The binder covered a largely acidic surface of an SMI1/KNR4 family protein from Streptosporangiales, formed mainly by loops, with neighbouring strands and several aromatic side chains.

Target sequence: MSYVYSPVPELNLLMELQERLDGEFISDGFELVEFSEPLHGWSDAPEFVDGFLSFAIANGSGSLYAFWRIDGRADLAALPIAVFGDEGGIHLIALNLRDLLRQLACDRPLWVDWDGAGFWEYEGGHRQDGDQGHEEYLAWLGQHFGLAPPDDPNDLVRAASEELGERFATWVRRYVDI

Starting binder sequence: VKVEFTPEDIAGLMPKFEALVEGYRRGPGGVVTPKRYRRRLKSFLEDPRRRAERRAEKELRRLQ

The predicted pose of the binder on its target:
Amino acid sequence: MSYVYSPVPELNLLMELQERLDGEFISDGFELVEFSEPLHGWSDAPEFVDGFLSFAIANGSGSLYAFWRIDGRADLAALPIAVFGDEGGIHLIALNLRDLLRQLACDRPLWVDWDGAGFWEYEGGHRQDGDQGHEEYLAWLGQHFGLAPPDDPNDLVRAASEELGERFATWVRRYVDI
Amino acid sequence: VKVEFTPEDIAGLMPKFEALVEGYRRGPGGVVTPKRYRRRLKSFLEDPRRRAERRAEKELRRLQ
């Protein structure tokens, strides 16, 4: 019997993969965690806390990905995604879940600070030890979504910032002094 | 710019790592196998080093 991890079918498929991989990362530092745990330490305002649906550890230090409830759309996978830096910074990273899934296919660590967020530009490689989880992720992504890694995952970060960045920043500033 | 952490630097980071792992143990999957722990620790230790190198590189470019 499968259990339902989240109200987001795409994340439920990803959770099934994560559980099968038993500790291998699909992408460096990424792991799904309890869906919609409240994000503490930023603002206690109910509108702010309820404005995000957290779902994943984004990097080795424990930064978090969360959907931003920009509106009341029923398809939660279409919501923009923000990253909350473990040492500070709140930034949009993707316009929707499928864009994030493509970014994860690049297997580059996420960085985040007060000024921005993005994916490291590796010059060679990071494929020292077996990346069996990542190889399985690439196959899974193609199989279930027909998606492939972008040439540069940071193009998708820029697209999110260009389309929604000002609106997001304005909304966040109502609640967080940044 | 290459940054190396001392054993003392690593020891200072461990409380944060243990808090992260404790939250993980409460989430989906529940059980943290030795393999899962080692993968998470490796990623955890590499990330602060990458940040320190980024900060150093930004400072160097600013001075040029």
């Amino acid at each position: 019997m499968s259990y339902v991890y989240s109200p987001v079918p795409e994340l439920n498929l990803l959770m099934e993969l994560q559980e099968r991989l038993d500790g291998e990362f699909i992408s460096d530092g990424f792991e799904l965690v309890e869906f919609s745990e409240p994000l503490h330490g930023w603002s206690d305002a109910p509108e702010f806390v309820d404005g995000f649906l957290s779902f994943a550890i984004a990097n080795g230090s424990g930064s978090l990905y969360a959907f931003w409830r920009i509106d009341g759309r029923a398809d939660l996978a279409a919501l923009p995604i923000a990253v909350f830096g473990d040492e500070g910074g709140i930034h949009l990273i993707a316009l929707n879940l499928r864009d994030l899934l493509r970014q994860l296919a690049c297997d580059r660590p996420l960085w985040v600070d007060w000024d921005g967020a993005g994916f490291w530009e590796y010059e060679g490689g990071h494929r020292q030890d077996g990346d069996q989880g990542h190889e399985e992720y690439l196959a899974w992504l193609g199989q279930h979504f027909g998606l492939a890694p972008p040439d540069d995952p940071n193009d998708l970060v820029r697209a999110a910032s260009e389309e929604l960045g000002e609106r997001f920043a304005t909304w966040v500033r109502r609640y967080v002094d940044i | 710019v290459k940054v190396e952490f001392t054993p003392e630097d690593i020891a200072g980071l461990m409380p944060k790592f243990e808090a992260l792992v404790e939250g993980y143990r409460r989430g989906p999957g529940g059980v943290v196998t030795p393999k899962r722990y080692r993968r998470r620790l490796k990623s955890f230790l590499e990330d602060p080093r990458r940040r320190a190198e980024r900060r150093a590189e930004k400072e160097l470019r600013r001075l040029q």

The binder's first helix and following loop lay near target Glu31, Val33 and Gly62. Its second helix ran from target Phe25 across Gly60 and Ser61 to Asp86, Glu87, Trp111 and Trp120. All structures were predicted, and each effect came from comparing computed interfaces rather than from measurement.

P48K was predicted to strengthen binding greatly relative to the starting design. Binder Pro48 had only grazed target Ser61, whereas the lysine formed salt bridges with target Asp86 and Glu87, which binder Lys16 gave up. Better charge pairing and removal of a proline from the helix may both have contributed. The change was carried forward.

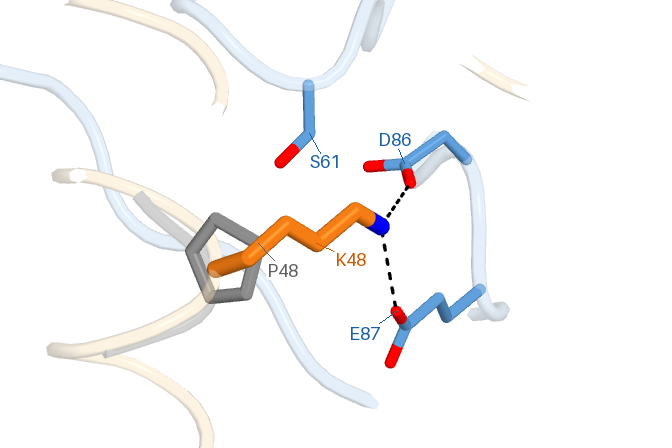
P48K is shown with target Ser61, Asp86 and Glu87, with the old side chain gray, the new one orange and target residues blue. In every panel, a dashed line is a polar contact in that particular model; the text counts only contacts that most of the models share.

R36K+R40H+K58V scored level with the best design so far and was not kept. Binder Lys36 preserved the salt bridge to target Glu31, while Val58 lost those to target Asp113 and Asp115. Binder His40 gave up arginine's hydrogen bonds to the target backbone but still lay against target Phe25 and hydrogen-bonded to Glu31, which may have sufficed.

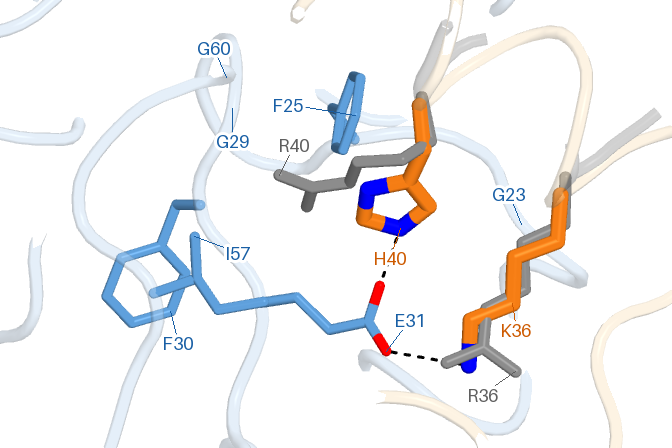
R40H and R36K are shown with target Gly23, Phe25, Gly29 and Glu31.

K58H left predicted affinity essentially unchanged and was set aside. The histidine lost the lysine's salt bridges to target Asp113 and Asp115, suggesting that they contributed little.

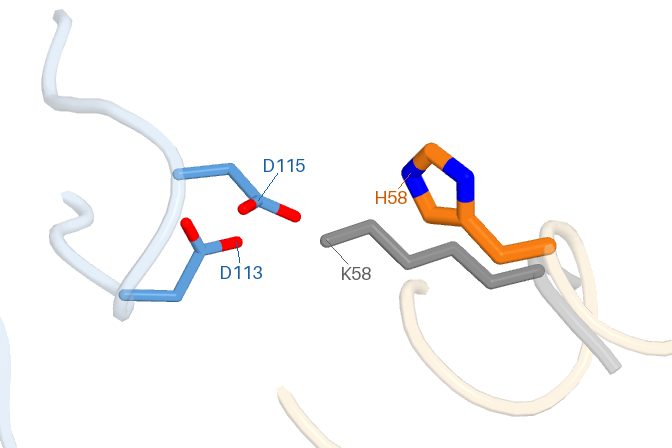
K58H is shown beside target Asp113 and Asp115.

With Y24F, the modelled interaction also held steady. Phenylalanine rested against target Glu31, Val33 and Ile57 just as tyrosine had, so the hydroxyl appeared dispensable. The binder retained Tyr24.

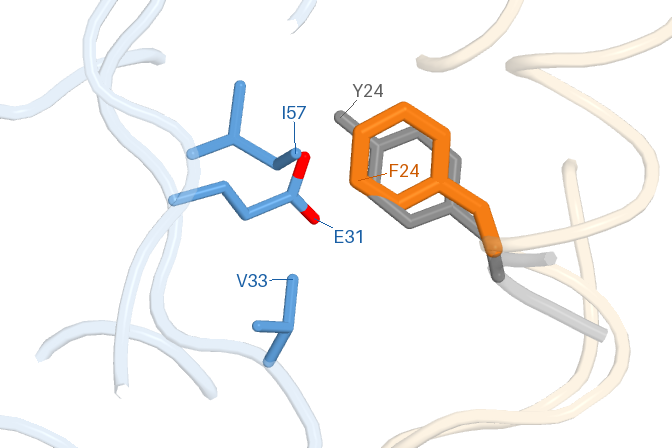
Y24F is shown with target Glu31, Val33 and Ile57.

K16D+L20I+F44H was expected to reduce affinity and was dropped. Binder residue 16 lost only a marginal contact with target Glu87, and binder Ile20 touched target Ser61 as well as Gly62. Binder His44 exchanged phenylalanine's packing against target Gly60 and Ser61 for a hydrogen bond to the Gly60 backbone. Poorer cover of that loop, or added negative charge near an acidic surface, could have been responsible.

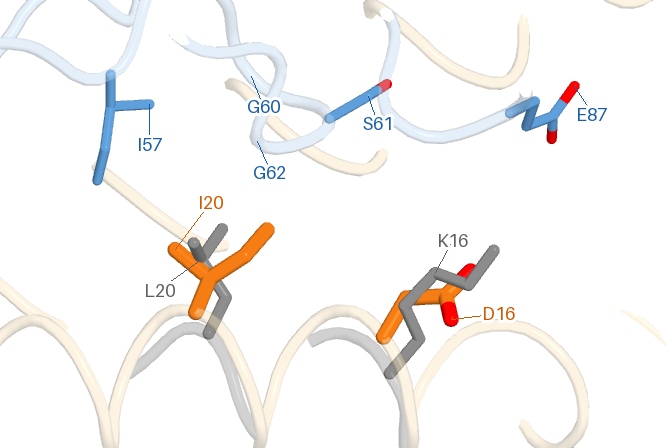
L20I and K16D are shown with target Ser61, Gly62 and Glu87.

R40A+F44W+R55Y scored far below the best design so far. Binder Arg40 had lain against target Phe25, hydrogen-bonded to the backbone of Gly29 and Asn59, and paired with Glu31; alanine scarcely reached Phe25. Binder Trp44 still covered target Gly60 and Ser61, while Tyr55 lost the salt bridge to target Glu87. Loss of the arginine's network at position 40 was the likeliest cause, although this discarded mutant did not isolate it.

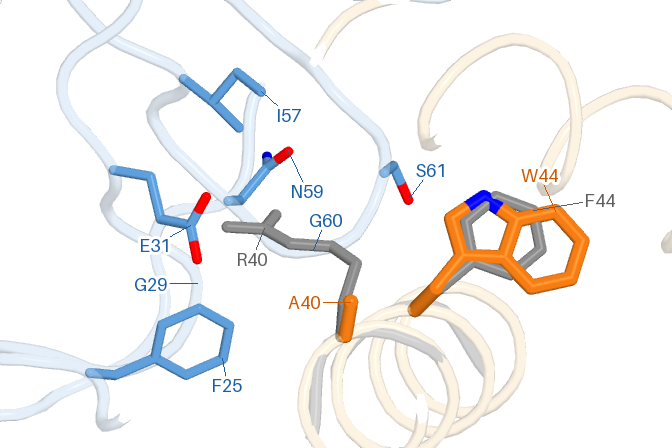
R40A and F44W are shown with target Phe25, Gly29, Glu31, Asn59, Gly60 and Ser61.

For P28M+R36H+S43Q, predicted affinity was lower, and the changes were rejected. Binder Met28 lost proline's contacts with target Tyr5 and Glu34. Binder His36 replaced a salt bridge to target Glu31 with a hydrogen bond, and Gln43 bonded to the backbone of target Gly29 instead of to Asp28. Their separate effects could not be resolved.

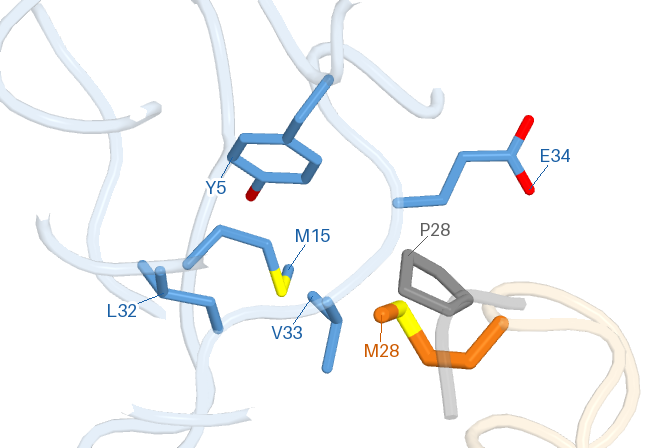
P28M is shown with target Tyr5, Met15, Val33 and Glu34.

R55Y alone made no appreciable difference to predicted binding and was not adopted. The salt bridge to target Glu87 disappeared, but binder Lys16 paired with that residue instead. This pointed to positions 40 or 44 as the source of the earlier large loss.

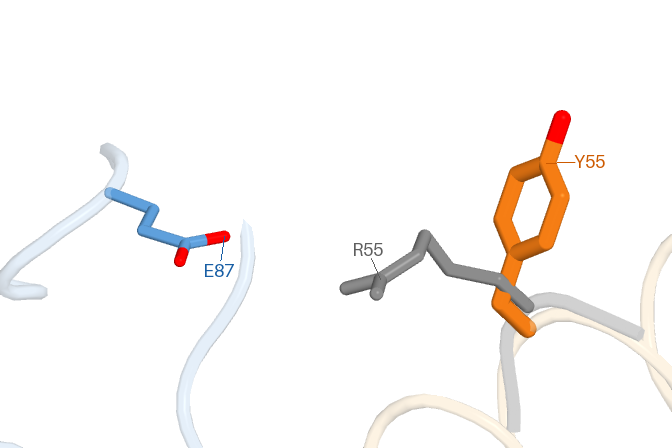
R55Y is shown beside target Glu87.

R26Q+P28L+R51K scored about the same as the best design so far, which stayed in place. Binder residue 26 remained at the fringe of target Glu34, and Leu28 only brushed target Met15 and Leu32. Binder Lys51 kept the salt bridge to target Asp86 but lost arginine's contacts with Ser61 and Glu87. Neither those contacts nor the proline's packing seemed essential.

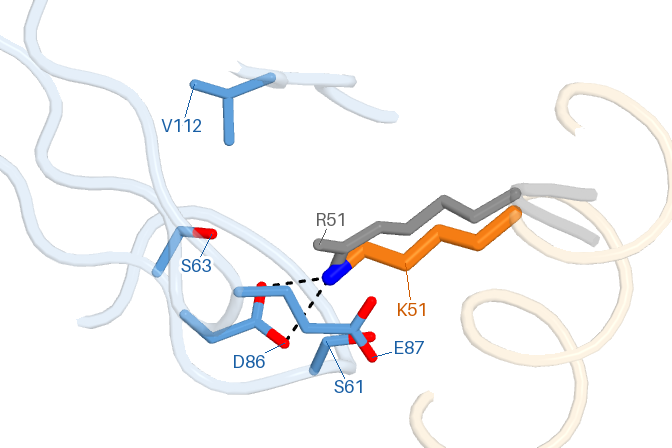
R51K is shown with target Ser61, Asp86 and Glu87.

The modelled interaction got weaker with R36N+K42T+K58D, which was discarded. Binder positions 36, 42 and 58 lost their salt bridges to target Glu31, Asp129 and the Asp113/Asp115 pair, respectively. Since neutral residues had been tolerated at 58, the cumulative loss of positive charge or repulsion of the new aspartate offered a plausible explanation.

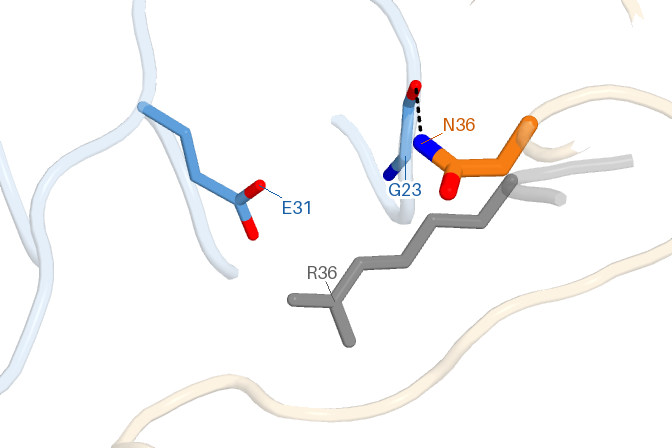
R36N is shown with target Gly23 and Glu31.

G12R+Y24L+R51K was expected to enhance affinity and became the best design so far. Binder Arg12 made no lasting target contact, Leu24 kept only target Ile57 among tyrosine's partners, and Lys51 again paired only with target Asp86. Binder Arg40 gained packing against target Ile57. These contacts did not clearly explain the gain, though replacing a glycine may have stabilized the first helix.

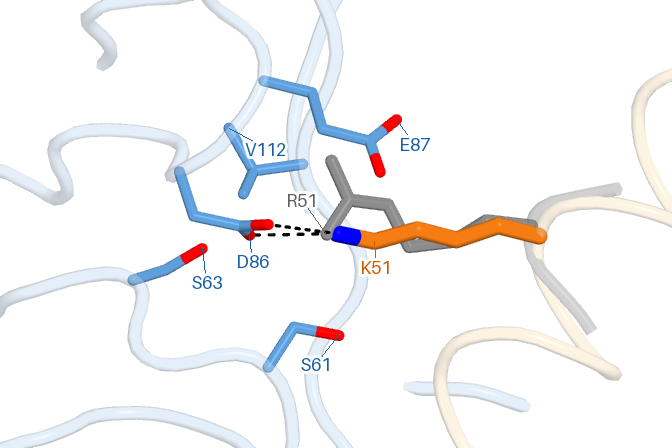
R51K is shown among target Ser61, Ser63, Asp86, Glu87 and Val112.

G23V+D47E+K51M scored above that design, and all three changes were carried forward. Binder Val23 reached target Val33, where glycine had made no stable contact. Binder Glu47 hydrogen-bonded to target Trp120 instead of Ser61, and Met51 traded the salt bridge to target Asp86 for packing against Trp111 and Trp120. Added nonpolar contact may have driven the gain, since flexible methionine fits well against aromatic rings, but no change was tested alone.

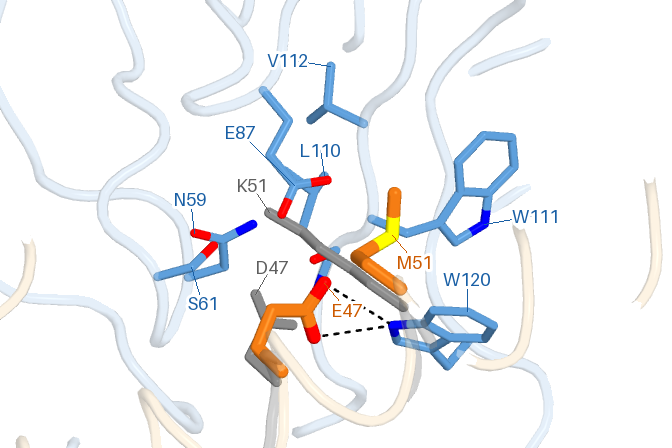
D47E and K51M are shown with target Asn59, Ser61, Trp111 and Trp120.

E47N was predicted to leave binding much the same and was not retained. Asparagine stayed against target Gly60 and Ser61, added contact with Asn59, and hydrogen-bonded to Ser61 instead of Trp120. The glutamate's charge and its bond to the tryptophan therefore appeared unnecessary.

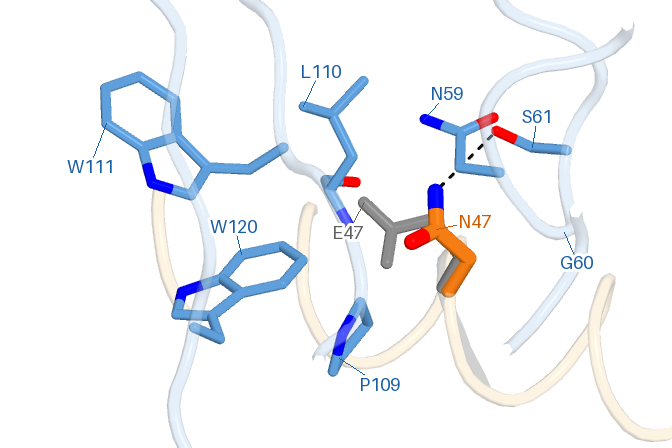
E47N is shown with target Asn59, Gly60, Ser61 and Trp120.

Predicted affinity was far lower for R40V+E47L+R54V, which was rejected. The mutant could not be placed reliably on the target, so its contacts were unknown. Valine presumably could reproduce neither the polar network of binder Arg40 nor the interactions of binder Arg54, which had lain along target Trp111 and Trp120 and paired with Asp113. Leucine also lacked the group through which binder Glu47 had bonded to target Trp120.

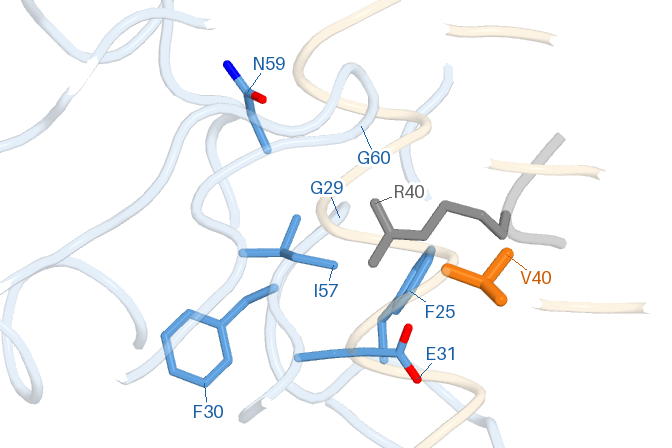
R40V, laid onto the earlier design's pose, is shown with target Phe25, Gly29, Glu31, Asn59 and Gly60.

S43A+E46D+E47I scored on a par with the best design so far and was not kept. Binder Ala43 still touched target Phe25 but lost the hydrogen bond to Asp28, and binder Asp46, like the glutamate before it, sat near that same acidic residue. Binder Ile47 covered target Asn59, Gly60 and Ser61 without bonding to Trp120. This tolerance of a nonpolar residue at 47 suggested that the preceding loss arose mainly from replacing one or both arginines.

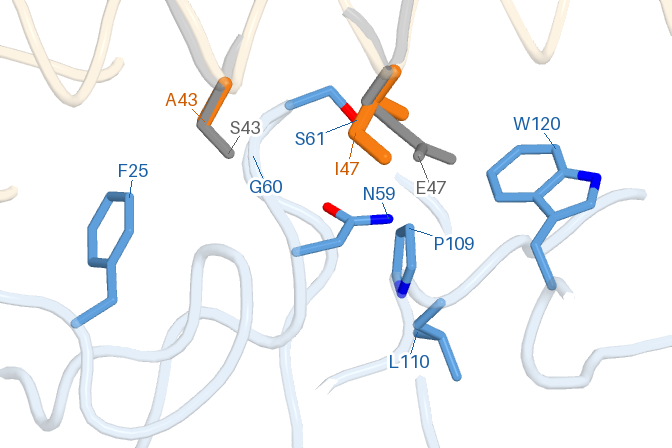
E47I and S43A are shown with target Phe25, Asn59, Gly60, Ser61 and Trp120.

The best design overall carried G12R+G23V+Y24L+D47E+P48K+R51M relative to the start. It scored far above the starting design, and its interface was predicted with confidence.

Final binder sequence: VKVEFTPEDIARLMPKFEALVEVLRRGPGGVVTPKRYRRRLKSFLEEKRRMAERRAEKELRRLQ

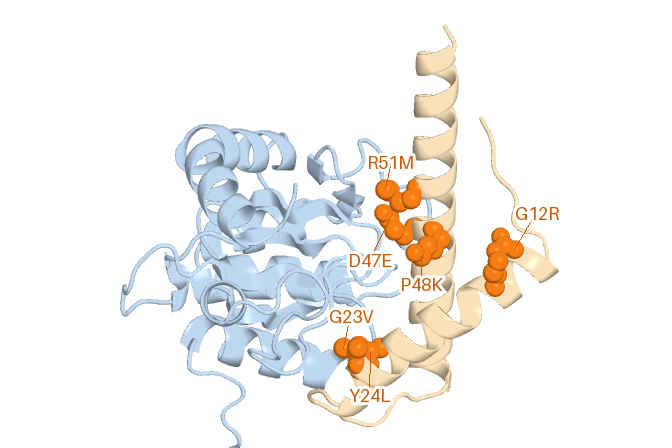
The whole final complex is shown with the target pale blue, the binder pale orange and side chains that differ from the start as orange spheres.

Taken together, the predictions favored a binder that met the target's acidic loops with positive charge and covered its nonpolar patches. The clearest single preference was lysine over proline at binder position 48, facing target Asp86 and Glu87. Evidence from combined changes supported a large hydrogen-bond donor such as arginine at 40, spanning target Phe25, Glu31 and the nearby backbone. More tentatively, it supported a basic residue at 36, phenylalanine at 44 over target Gly60 and Ser61, methionine at 51 and arginine at 54 against the target tryptophans, and aliphatic residues at 23 and 24 against target Val33 and Ile57.

Binder position 47 accepted acidic, polar and nonpolar side chains, and positions 55 and 58 could each lose their salt bridges at little predicted cost. The predictions disfavored combinations that put a small nonpolar residue at 40, removed several positive charges at once, or turned binder lysines into aspartates near this acidic surface.